Fitting an antibody to a glutaredoxin domain

The target, a glutaredoxin domain-containing protein from Actinomycetes, presents a mixed surface: a basic helix, acidic loops and a partly hydrophobic strand. An antibody Fv must cover the greasy patches while offering partners to the charges it takes out of water. All structures and binding changes here are computed, not measured.

Target sequence: MSNVTIYATDWCPYCKALLRGLEGQEFDLIDVDQDEEAGEWVKSVNNGNRVVPTVLFSDGTHATNPPAAEVIAKLEALA

Starting Fv: VH: QVKLVQSGAEVKKPGASVKVSCKASGYNFGYDSVAWVRQAPGQGLEWIGEIALFFRRTNYAQKFQGRATMTADTSTSTVYMELSSLRSEDTAVYYCARVKINGYRMDVWGQGTTVTVSS VL: DIQMTQSPSSLSASVGDRVTITCQASQDIDGGLNWYQQKPGKAPKLLIYYASRLQSGVPSRFSGSGSGTDYTFTISSLQPEDIATYYCQQDYGILSTFGGGTKVEIK

Here is the predicted structure of the unmutated complex.
Amino acid sequence: MSNVTIYATDWCPYCKALLRGLEGQEFDLIDVDQDEEAGEWVKSVNNGNRVVPTVLFSDGTHATNPPAAEVIAKLEALA
Amino acid sequence: QVKLVQSGAEVKKPGASVKVSCKASGYNFGYDSVAWVRQAPGQGLEWIGEIALFFRRTNYAQKFQGRATMTADTSTSTVYMELSSLRSEDTAVYYCARVKINGYRMDVWGQGTTVTVSS
Amino acid sequence: DIQMTQSPSSLSASVGDRVTITCQASQDIDGGLNWYQQKPGKAPKLLIYYASRLQSGVPSRFSGSGSGTDYTFTISSLQPEDIATYYCQQDYGILSTFGGGTKVEIK
């Protein structure tokens, strides 16, 4: 169990950029195209829109399309 | 140790198909992707496509769309690349390579499979 | 498709020389570029990824730099064991492509 879950698709340029920036970090990954409940959650935190990447932290907070540096800083704070 | 072991050399006639296997060990097979790259004699590297195992999608270079088919068998940790309607120009060494989910680089390569298409 | 123009196609240099190879992409690839070494009869070996990151176990004489469309691979001091063909590869797009390769010889 990691402190962060990345909700993504395989050909979203922003998803690819975020995942590349998180090299060396532990994270869980969910493909929103294969997981209907994940897709519904993503919509619920994005005003009904299926926006990726969307990030969920272990403290219950979330971020929409954050830069990797912001995710890393949050992970350090959660450690 | 992360390893990719490919099937043996193939000799085919024009118009036939070939199916090359790539057996993976030593890592989370269903998470990272596998790319296929070929090299004709005396030529450079040519990217054929990849099977994105986590995302359950395949992507093929335009040149190979409609002729290449990539599949996987998770129970045996094996990927397959089938190339149909073979021509002499398809004579090459075919490599599989692991692509890290978040690194987008081919960090581990199979030993290569020589496919010879002769008329 | 994103086209990669690699130059030179071949070069010859002395042991100890600084060697520079370039790749130019047909569009901005935002650092999504890797460098590989291939010796005759062998599979390629990853050296540099994400333009400038050194793969584990690769000697520090190998380096990469660049941004946008223009990327450079450098061997700071050529060694006899560096005789090989070097390839760039963009992984920015869903469909990856290789440069044409650079054959490096000692002389």

H: and L: mark the binder's heavy and light chains, each numbered sequentially, and unprefixed residues belong to the target. The parent is the best design so far.

Does H:p.Phe54Ile leave predicted affinity intact? No, it drops sharply. In CDR-H2, H:Phe54 lies against the strand residues Leu29, Ile30 and Asp31, and its backbone hydrogen-bonds to Gln34. With isoleucine, no reliable complex emerges, suggesting that a branched chain cannot replace the flat ring.

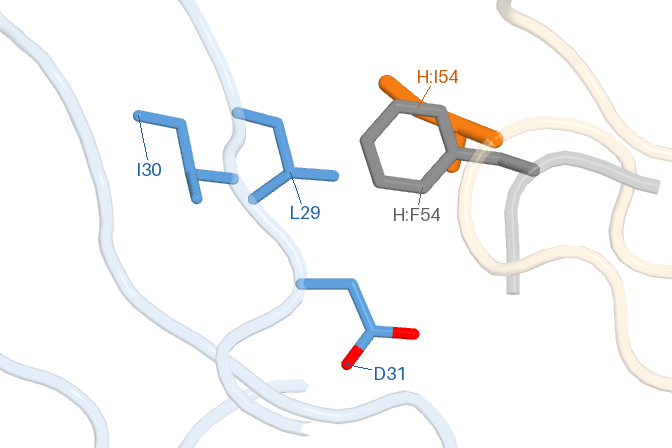
H:p.Phe54Ile beside Leu29, Ile30 and Asp31, with the old side chain gray, the new one orange and target residues blue. Each close-up shows one of several predicted models, with close polar atoms joined by dashes; the text goes by what most predictions agree on, which may be fewer bonds.

Is predicted binding stronger or weaker with H:p.Phe54Leu and H:p.Gly103Tyr? Much weaker. The strand loses its aromatic partner, while CDR-H3 gains bulk where glycine only grazed Glu23. The binding mode becomes uncertain, and either mutation could be responsible.

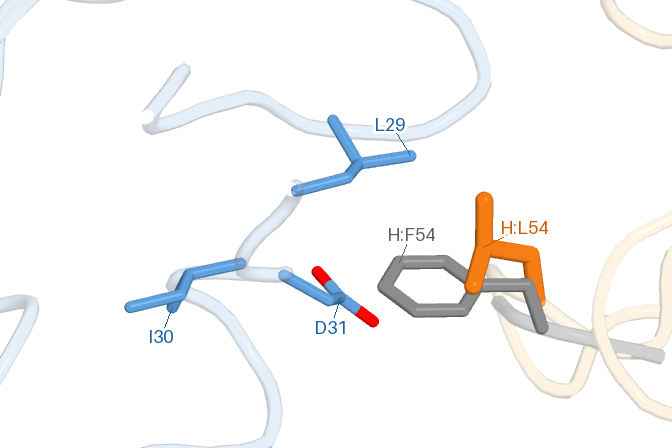
H:p.Phe54Leu laid onto the parent's pose, beside Leu29, Ile30 and Asp31.

Would one expect L:p.Tyr92Trp to bind less well than the parent? No, comparable binding is expected. Both rings merely brush Lys16 and Arg20 from CDR-L3, so the position seems peripheral. H:Arg57 gains contact with Trp11, but the parent stays.

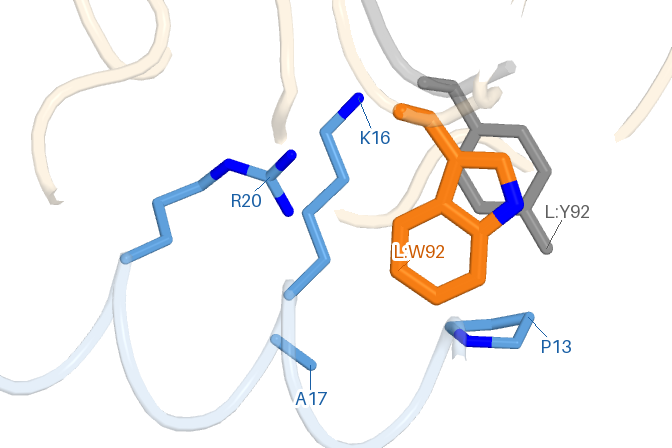
L:p.Tyr92Trp near Pro13, Lys16, Ala17 and Arg20.

Does modelled affinity survive H:p.Phe55Val with L:p.Tyr92Phe? No, it falls steeply, and no dependable pose remains. H:Phe55 covered Thr9, Asp10 and Asp31, a span valine probably cannot match. Since L:Tyr92 makes little contact, valine is the likelier cause, though this is not isolated.

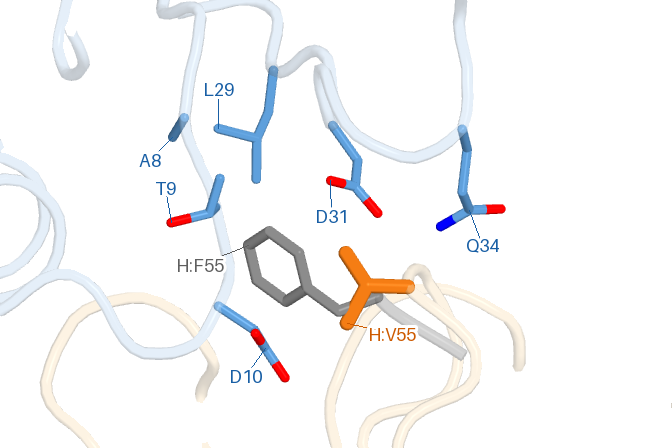
H:p.Phe55Val laid onto the parent's pose, near Thr9, Asp10, Asp31 and Gln34.

Which word fits the predicted binding of H:p.Phe54Tyr, stronger or weaker? Weaker, by far. The ring remains, yet the complex cannot be placed with confidence. Perhaps the added hydroxyl finds no room or partner along the strand. Alongside the isoleucine result, this points to a need for phenylalanine's particular shape.

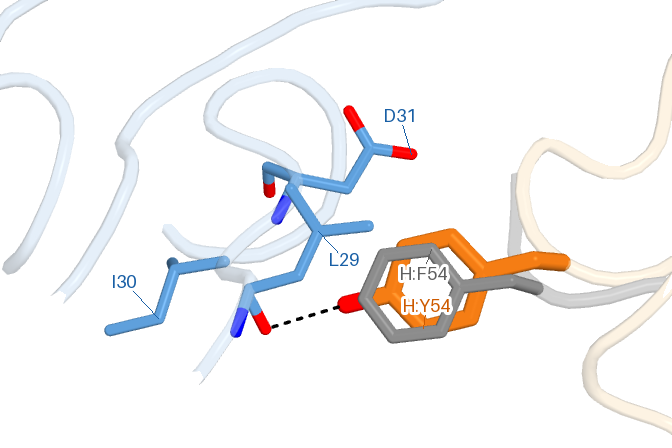
H:p.Phe54Tyr beside Leu29, Ile30 and Asp31.

Should we anticipate poorer binding from H:p.Phe54Leu with H:p.Arg105Phe? Yes, far poorer, with no trustworthy pose. The pair removes both the ring on the strand and the charge that CDR-H3 paired with Glu23. Their effects cannot be separated.

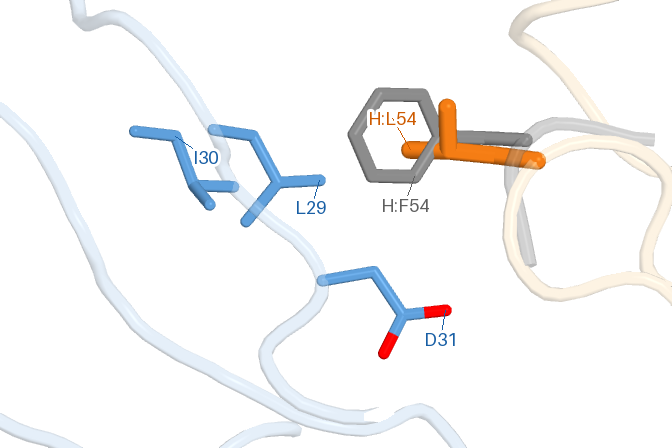
H:p.Phe54Leu next to Leu29, Ile30 and Asp31.

Do H:p.Phe55Leu and L:p.Gly93Ala preserve computed affinity? No, the loss is large and the pose unresolved. Leucine offers less flat surface to Thr9, Asp10 and Asp31. Alanine adds a methyl where the glycine backbone hydrogen-bonded to Lys16, possibly crowding that approach. Either could matter.

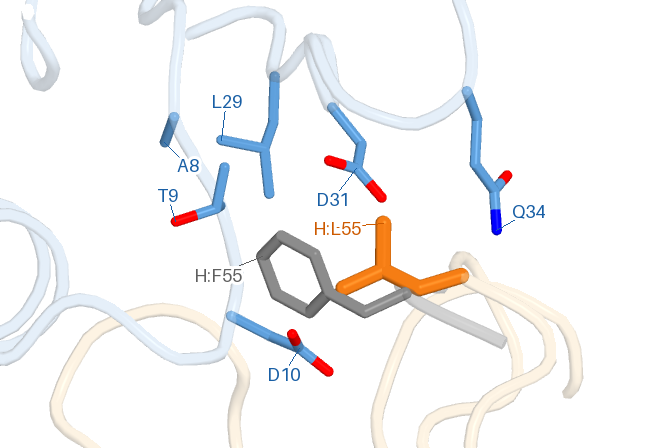
H:p.Phe55Leu near Thr9, Asp10, Asp31 and Gln34.

Stronger or weaker: what is predicted for H:p.Arg56Phe with L:p.Tyr50Trp? Weaker. Phenylalanine still rests on Gln34 but cannot make arginine's hydrogen bond to it. In CDR-L2, tryptophan keeps the contact with Arg20 and adds Gly21. The extra packing may not repay the lost polar bond.

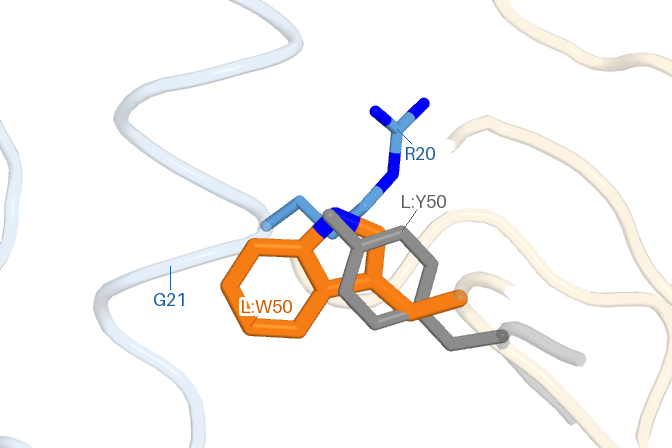
L:p.Tyr50Trp against Arg20 and Gly21.

Is the variant with H:p.Tyr31His and L:p.Tyr50Phe expected to trail the parent? Yes, weaker binding is expected. In CDR-H1, tyrosine packed on Leu29, whereas the smaller, more polar histidine holds no lasting contact. Phenylalanine still meets Arg20. Uncovering Leu29 is a plausible cause, although both variants replacing L:Tyr50 fare worse.

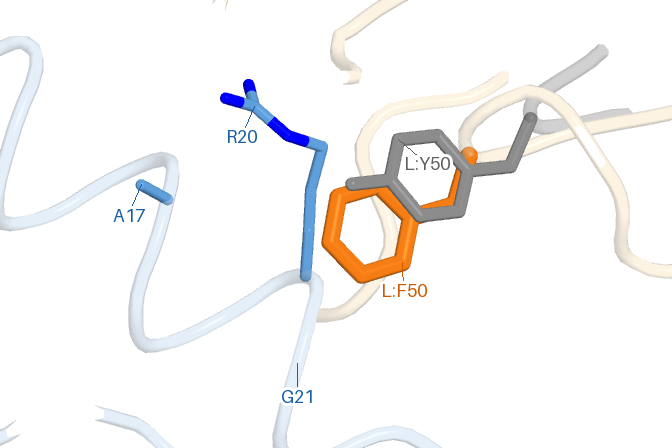
L:p.Tyr50Phe near Ala17, Arg20 and Gly21.

Does predicted affinity hold with H:p.Arg105Lys and L:p.Tyr49Lys? It actually increases. H:Lys105 keeps the salt bridge to Glu23, and the framework residue L:Lys49 replaces tyrosine's hydrogen bond with another salt bridge to that acid. H:Asn102 leaves Leu19, packs on Glu23 and hydrogen-bonds to the backbone of Gly24 and Gln25. A better fit around this loop may explain the gain, and both mutations enter the parent.

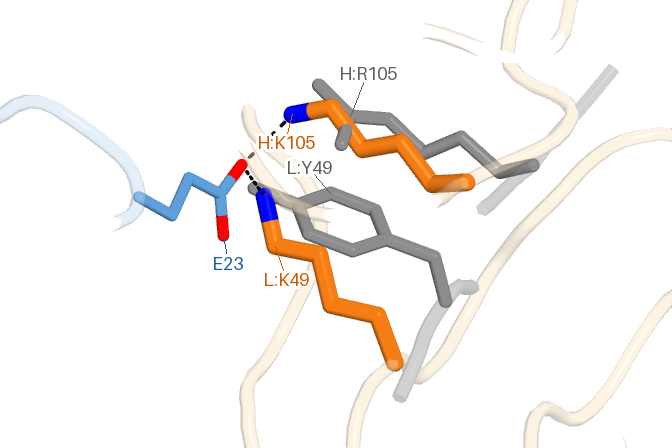
L:p.Tyr49Lys and H:p.Arg105Lys around Glu23.

Do H:p.Asn102Phe and L:p.Arg53Ala make modelled binding stronger or weaker? Much weaker. Phenylalanine touches Leu19 and Phe27 but cannot reproduce asparagine's bonds to the loop backbone. Alanine gives up arginine's hydrogen bond to the Arg20 backbone and its contact with Gly21. The L:Asp91 backbone also loses its bond to Arg20. Hydrophobic contact seems a poor exchange for these bonds collectively.

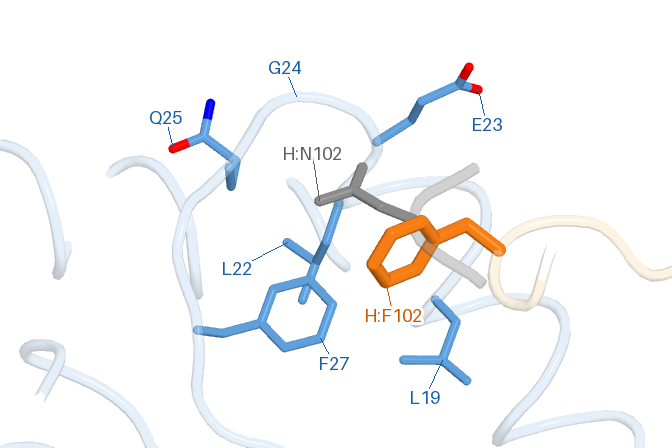
H:p.Asn102Phe near Leu19, Glu23, Gly24, Gln25 and Phe27.

Would one anticipate weaker binding from H:p.Ile101Leu? No, better binding is predicted. Isoleucine in CDR-H3 packed on Leu29, while leucine only skims Leu19 and Leu29, and H:Asn102 stops packing on Glu23. The contacts do not explain the gain. This variant becomes the parent.

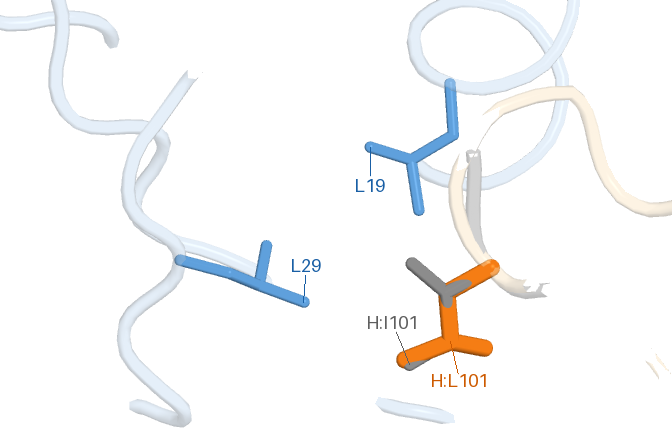
H:p.Ile101Leu near Leu19 and Leu29.

Does H:p.Tyr104Trp leave computed affinity intact? No, it drops greatly. Tyrosine in CDR-H3 lay on both Lys16 and Leu19 of the helix, but tryptophan keeps only Lys16. Although H:Asn102 regains Leu19, H:Tyr31 loses Leu29 and H:Phe54 loses Ile30, suggesting that the larger ring shifts the binder on the strand.

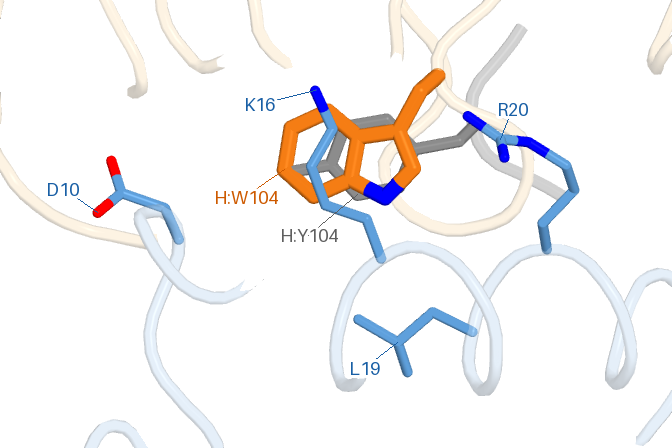
H:p.Tyr104Trp near Asp10, Lys16, Leu19 and Arg20.

What is the prediction for L:p.Asp30Thr with L:p.Lys49Ile, stronger or weaker? Stronger. In CDR-L1, a faint contact with Ala17 disappears. Isoleucine gives up lysine's salt bridge and hardly reaches Glu23, but L:Arg53 now packs on that acid and L:Gln55 hydrogen-bonds to it. Elsewhere, H:Asn59 loses a hydrogen bond to Asp10, while H:Glu50 no longer sits near that like charge. The lysine thus appears dispensable when neighbours serve Glu23. Neither mutation can be credited alone, and both are kept.

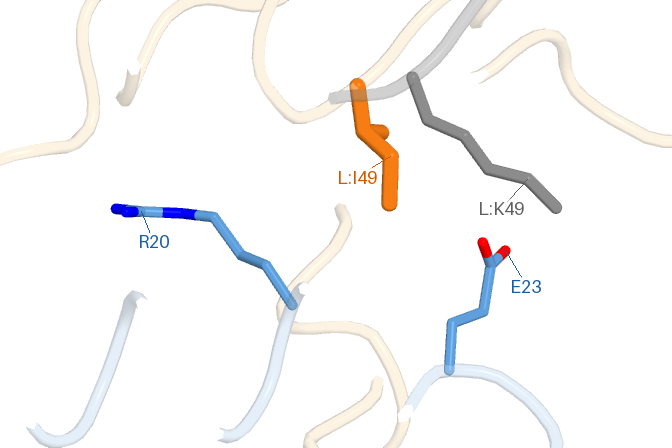
L:p.Lys49Ile near Arg20 and Glu23.

Should H:p.Gly103His with H:p.Tyr104Ile be expected to bind less well than the parent? Yes, far less well, and no convincing pose is found. The glycine backbone bonded to the backbone of Leu19, a close approach that histidine may obstruct. Isoleucine lacks the ring that covered Lys16 and Leu19 and the hydroxyl that could bond to Lys16. Either change may be enough.

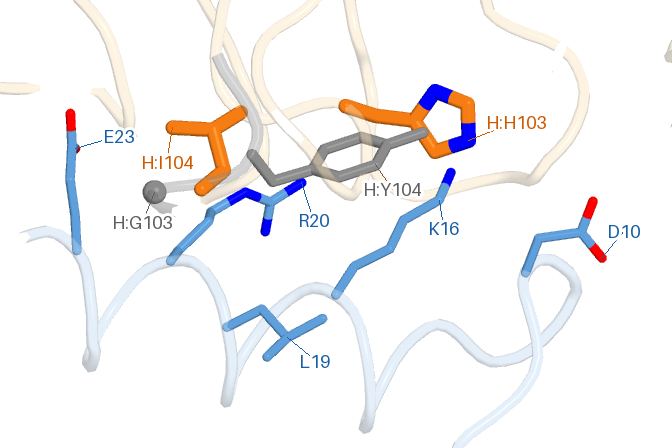
H:p.Gly103His and H:p.Tyr104Ile near Asp10, Lys16, Leu19, Arg20 and Glu23.

The best design carries H:p.Ile101Leu, H:p.Arg105Lys, L:p.Asp30Thr and L:p.Tyr49Ile. It has a confidently modelled interface and is predicted to bind far better than the starting Fv.

Final Fv: VH: QVKLVQSGAEVKKPGASVKVSCKASGYNFGYDSVAWVRQAPGQGLEWIGEIALFFRRTNYAQKFQGRATMTADTSTSTVYMELSSLRSEDTAVYYCARVKLNGYKMDVWGQGTTVTVSS VL: DIQMTQSPSSLSASVGDRVTITCQASQDITGGLNWYQQKPGKAPKLLIIYASRLQSGVPSRFSGSGSGTDYTFTISSLQPEDIATYYCQQDYGILSTFGGGTKVEIK

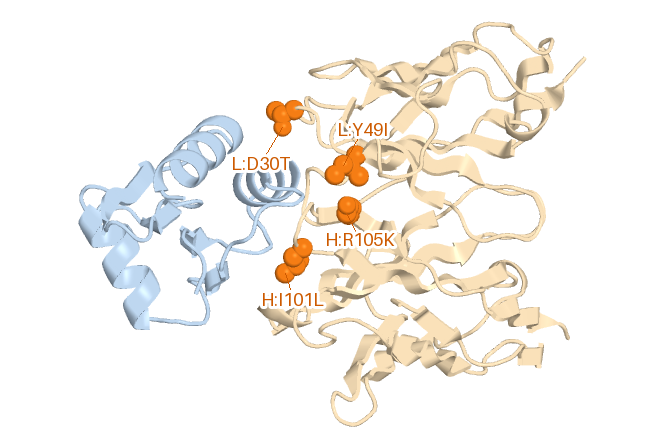
The final complex, with the target pale blue, the binder pale orange and side chains that differ from the start as orange spheres.

What does this target want? The predictions favor aromatic rings of the right size: phenylalanine at H:54 on the strand and tyrosine at H:104 on the helix. Paired mutations less directly support keeping H:Phe55, H:Tyr31 and L:Tyr50, the hydrogen-bonding H:Asn102 and H:Arg56, and the closely fitting H:Gly103 and L:Gly93.

The favored design also complements the charges. H:Lys105, L:Arg53 and L:Gln55 surround Glu23, while the unchanged H:Arg57 pairs with Asp10 and Asp33, and L:Asp91 with Arg20. Leucine is preferred at H:101, L:49 needs no charge, and L:92 tolerates a larger ring. The predictions argue against resizing the central rings, crowding the glycines or trading the hydrogen bonds of H:Asn102 and H:Arg56 for hydrophobic bulk.